User: The target is protein N-terminal glutamine amidohydrolase from a Planctomycetota bacterium.

Target sequence: MTARHGFDYQPFYCEENVWRWCQHPRVRGEEILVAVIANALGMVRCRQQRASGAQPFVDWDYHVVGFARWAGGWSAWDFDSAFGLPASALEYLSGTFSADDAPELRPTFRVMSGALYVRALKSDRSHMRHRDGRWLQEPPEWAAPDAGSHTLEDLIDMERSDPGEVVDLRRLRERLADPPA

Starting nanobody, numbered sequentially: QVQLVESGGGSVQAGGSLRLSCAASGSTYSIYTMAWFRQAPGKGREGVAVIGFRTAYVDAVKGRFTISQDNAKNTLYLQMNSLKPEDTAMYYCAARVEYSGGLSGMRPSNYQYWGQGTQVTVSS

Model: All structures and binding effects here are computational predictions, with no experimental measurements behind them.

User: What does D59S+G102D do to the nanobody?

Model: Predicted affinity is lower, so the starting design remains the template. Binder D59 in CDR2 only grazes target L41, while G102 in CDR3 forms a backbone hydrogen bond with target D61. The variant has no reliable pose. An aspartate beside D61 might be repelled, but the two mutations cannot be separated here.

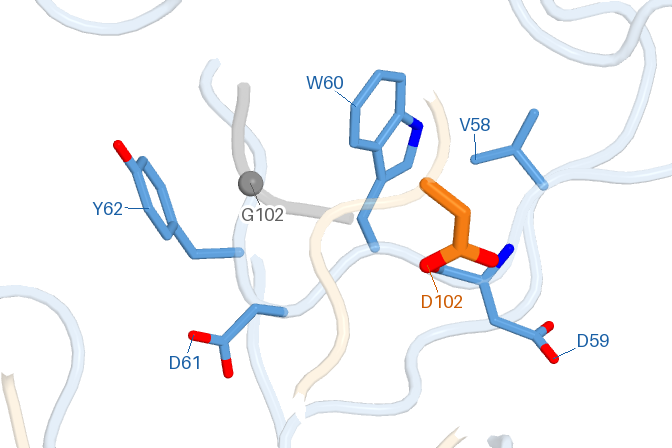
G102D laid onto the earlier pose near target W60 and D61, with the old side chain gray, the new one orange and target residues blue. Dashes in these pictures mark polar contacts in a single prediction; some don't hold up in repeat predictions, and the text doesn't count them.

User: What about L103R?

Model: It is predicted to be deleterious. This CDR3 leucine rests against target W60, and the arginine variant cannot be placed confidently. Losing a hydrophobic contact may be the cost in this template.

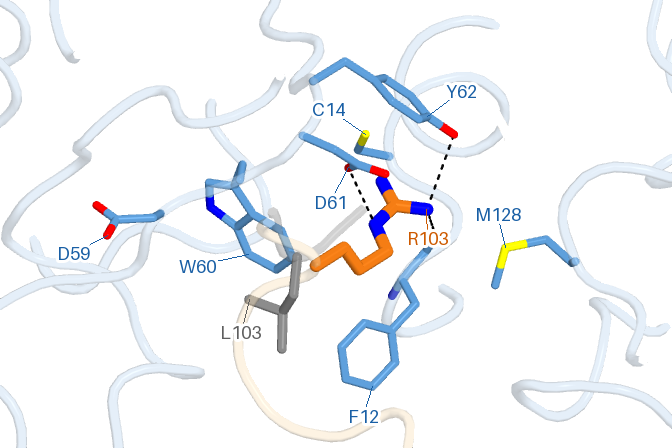
L103R near target D59, W60 and D61.

User: How does F53N fare?

Model: Predicted affinity is much lower, with no dependable pose. F53 in CDR2 packs against target Y62, H127, L152, E153 and I156, a surface that a small polar amide probably cannot cover.

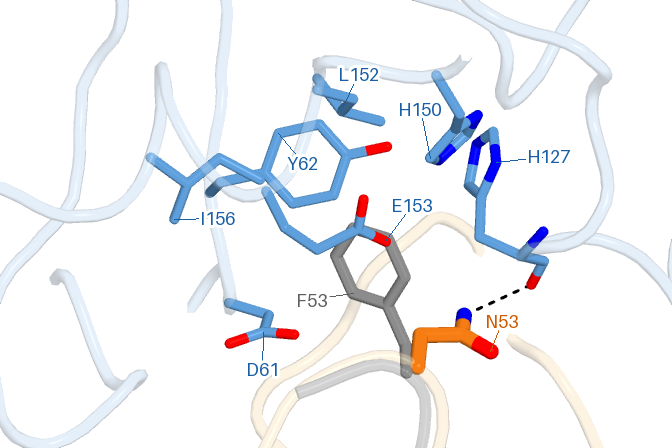
F53N among target Y62, H127, L152 and I156.

User: And A56I?

Model: This mutation is predicted to be beneficial and enters the template. The CDR2 alanine hardly reaches target A40, whereas isoleucine packs against target L41, plausibly adding hydrophobic burial. Binder L103 also gains contact with target V58, though binder R54 loses its hydrogen bond to the backbone of target N39.

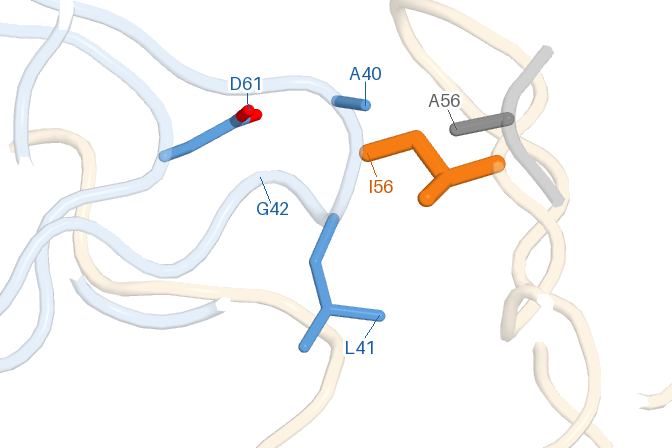
A56I beside target A40 and L41.

User: What happens with Y29S?

Model: Predicted affinity is higher, and the template now carries A56I+Y29S. The CDR1 tyrosine lies against target D132 and R134, while serine touches only D132. That loss of contact does not explain the gain.

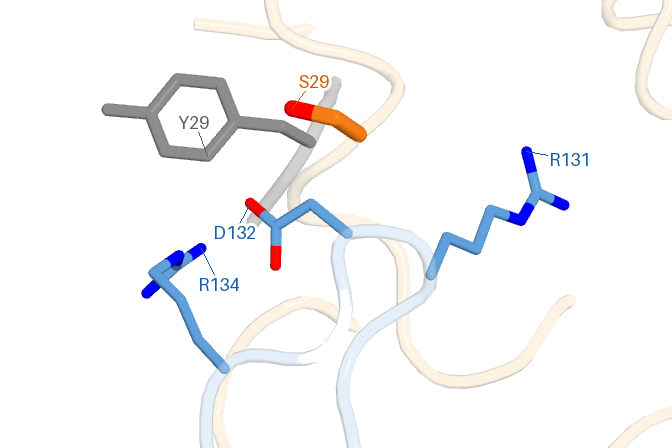
Y29S near target R131, D132 and R134.

User: What is the effect of G101T?

Model: It is predicted to be deleterious. G101 in CDR3 just brushes target F12 and W60. Threonine packs against target M128 and L136, but binder Y99 loses its contact with F12, suggesting that the added side chain disturbs the loop.

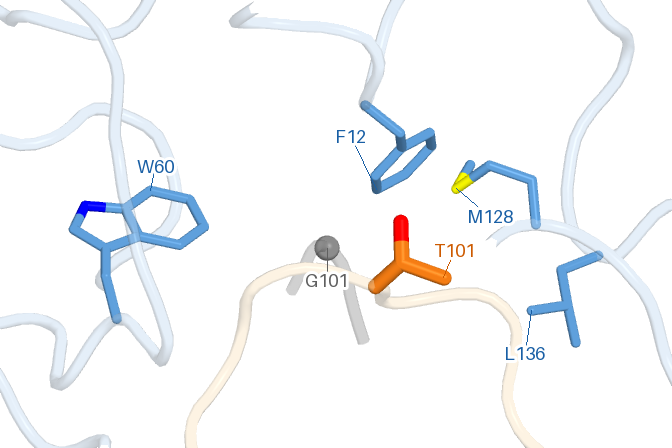
G101T with target F12, W60, M128 and L136.

User: How about R54Q+Y57E?

Model: Predicted affinity drops sharply. In CDR2, R54 forms a salt bridge with target D61, hydrogen bonds to the target backbone and packs against I156. Glutamine retains only a faint touch on I156. Binder Y57 grazes target L41, and glutamate makes no lasting contact. The lost salt bridge is a likely cause, though neither mutation is tested alone.

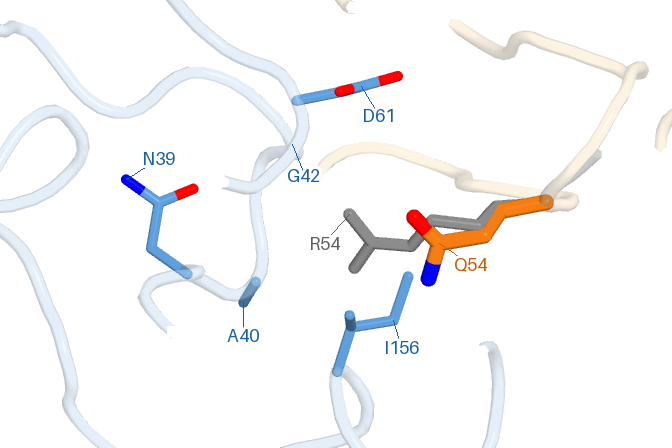
R54Q near target N39, D61 and I156.

User: What does F53D do?

Model: It is predicted to be strongly deleterious, and no trustworthy pose emerges. Like asparagine, aspartate gives up the ring that packs among target Y62, H127, L152, E153 and I156. Its charge may also sit badly near target D61 and E153.

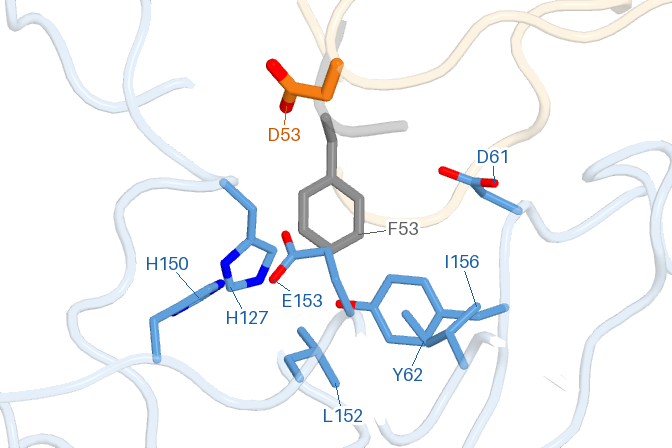
F53D among target D61, Y62, H127 and E153.

User: And R107S?

Model: The prediction is neutral, so the template stays. R107 in CDR3 packs against target M43 and forms a salt bridge with target D59, but lies near the positive target R45. Serine hydrogen bonds to D59 instead, so lost attraction and relieved repulsion may cancel. Nearby contacts shift too, with binder L103 exchanging target W60 for H127 and D61.

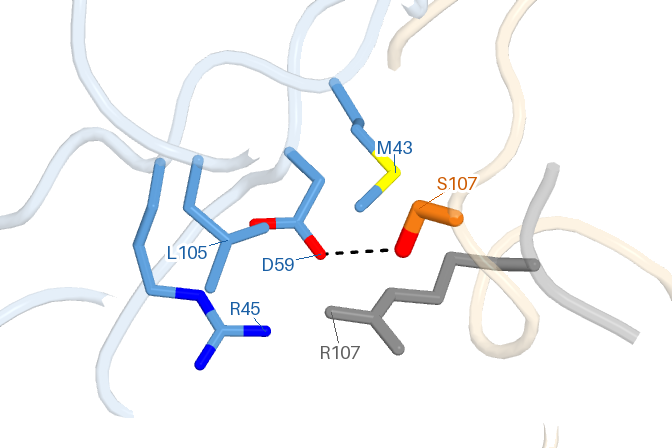
R107S near target M43, R45 and D59.

User: What about S30G+R107K?

Model: Predicted affinity is about the same, and the pair is not kept. Binder position 30 in CDR1 hydrogen bonds to target H130 through its backbone, which glycine preserves. Lysine retains both the salt bridge to target D59 and the proximity to R45. Binder M106 loses contact with target M43 at no evident net cost.

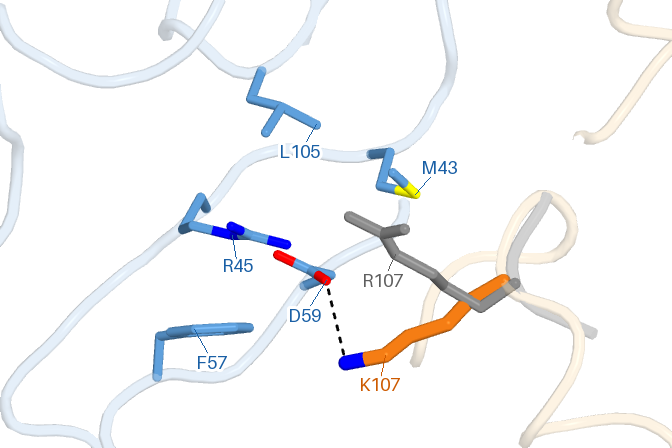
R107K near target M43, R45 and D59.

User: How does I31P+S104T turn out?

Model: The pair is predicted to be strongly deleterious. I31 in CDR1 packs against target R131. S104 in CDR3 hydrogen bonds to the backbones of target G42 and D59 and packs against M43. The variant lacks a credible pose. Proline could distort CDR1, or threonine's extra methyl could crowd a snug site, and this round cannot say which.

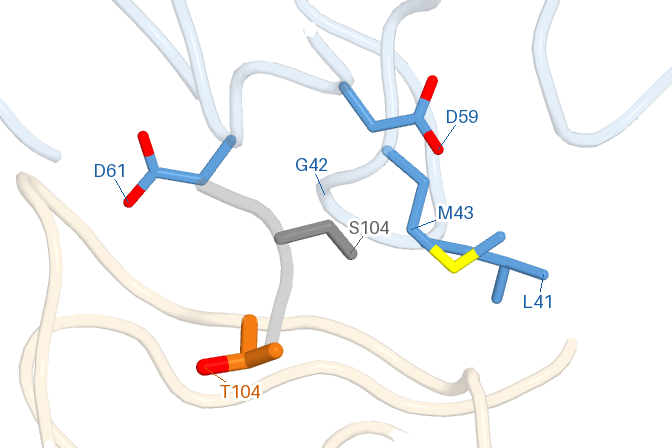
S104T beside target G42, M43 and D59.

User: And G101L?

Model: Predicted affinity is lower. Leucine packs against target F12, A51 and W60, where glycine makes only slight contact. Both threonine and leucine thus add contacts yet fare worse, so the loop may need glycine's flexibility or small size.

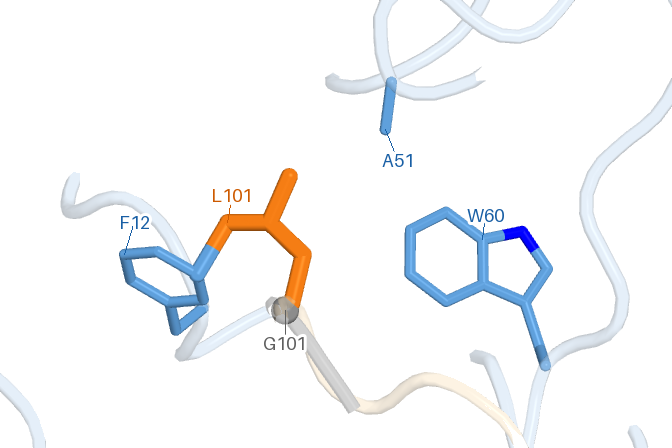
G101L among target F12, A51 and W60.

User: What does G52R+L103R do?

Model: Together they are predicted to be beneficial, and both join the template. G52 in CDR2 has no steady contact, whereas R52 hydrogen bonds to the backbone of target H127. R103 keeps the leucine's packing on target W60, gives up V58 and hydrogen bonds to the backbone of target A51. Binder F53 loses target L152.

Arginine's reach to backbone carbonyls may explain the gain. L103R alone is unfavorable on the starting design, so its effect may depend on R52 or the earlier mutations, or R52 may supply the benefit.

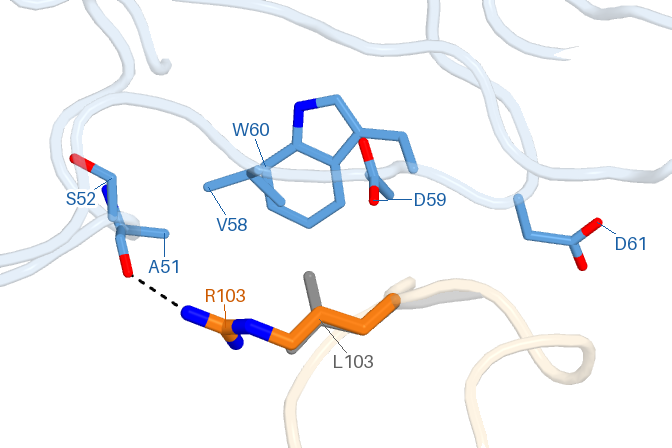
L103R near target A51, V58 and W60.

User: What about R107I?

Model: It is predicted to be neutral and is not adopted. Isoleucine only skims target M43 and D59, removing both the salt bridge to D59 and the like charge near R45. As with serine, the two effects may offset each other.

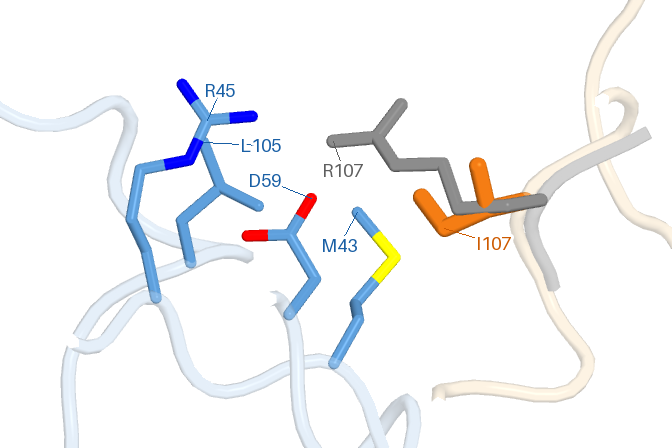
R107I near target M43, R45 and D59.

User: And D59S+R107I?

Model: Predicted affinity barely changes, leaving the template as it is. Binder S59 grazes target L41 just as the aspartate does. I107 trades the arginine's charged contacts for packing on target M43, and binder R52 gains a salt bridge with target D61. Tolerance of D59S here points toward G102D as the problem in the first round, although the templates differ.

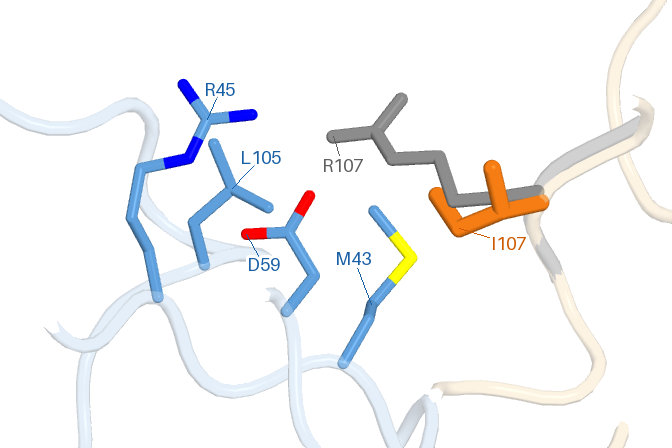
R107I, from the paired variant, beside target M43 and D59.

User: How does F53Y+G102Y fare?

Model: The pair is predicted to be neutral and is not carried forward. Y53 keeps target H127 and E153, loses Y62 and I156, and hydrogen bonds to target D61. Y102 preserves glycine's backbone bond to D61 and adds packing on target F12, C14, W60 and Y62. There is evidently room for a ring at 102, though a gain at one position could mask a loss at the other.

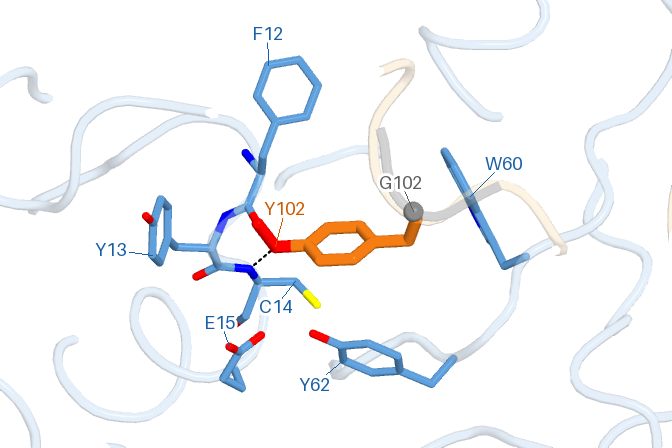
G102Y among target F12, C14, W60 and Y62.

User: Which design is best overall?

Model: The template carrying Y29S+G52R+A56I+L103R has much higher predicted affinity than the starting design, and a confidently modelled interface.

Its sequence is: QVQLVESGGGSVQAGGSLRLSCAASGSTSSIYTMAWFRQAPGKGREGVAVIRFRTIYVDAVKGRFTISQDNAKNTLYLQMNSLKPEDTAMYYCAARVEYSGGRSGMRPSNYQYWGQGTQVTVSS

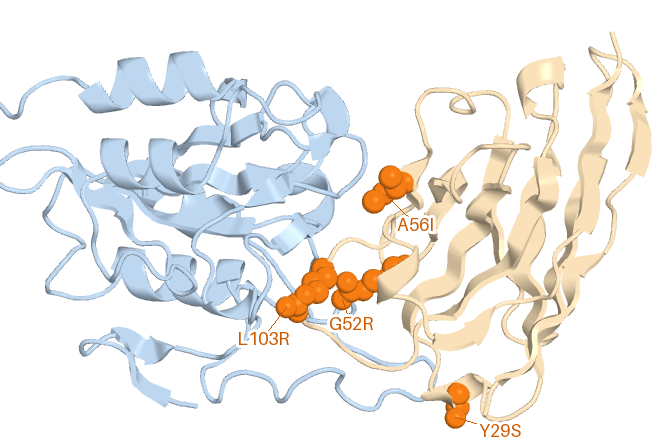
The final complex, with the target pale blue, the binder pale orange and side chains that differ from the start as orange spheres.

User: What does this target want from a binder?

Model: The predictions favor an interface carried by CDR2 and CDR3. In CDR2, that means an aromatic ring at 53 against target H127 and its neighbors, arginine at 54 paired with target D61, and a hydrophobic side chain at 56 against target L41. Arginines at 52 and 103, introduced together, reach the target backbone.

In CDR3, the best design keeps Y99 against target F12, M128 and L136, glycine at 101, a backbone bond from 102 to target D61, and S104 bonded to target G42 and D59. Position 107 accepts charged, polar or hydrophobic residues. In CDR1, serine is preferred to tyrosine at 29.

The predictions disfavor small polar or acidic residues at 53 and added bulk at 101. D59S+G102D, R54Q+Y57E and I31P+S104T are also best avoided, though the evidence applies to each as a pair.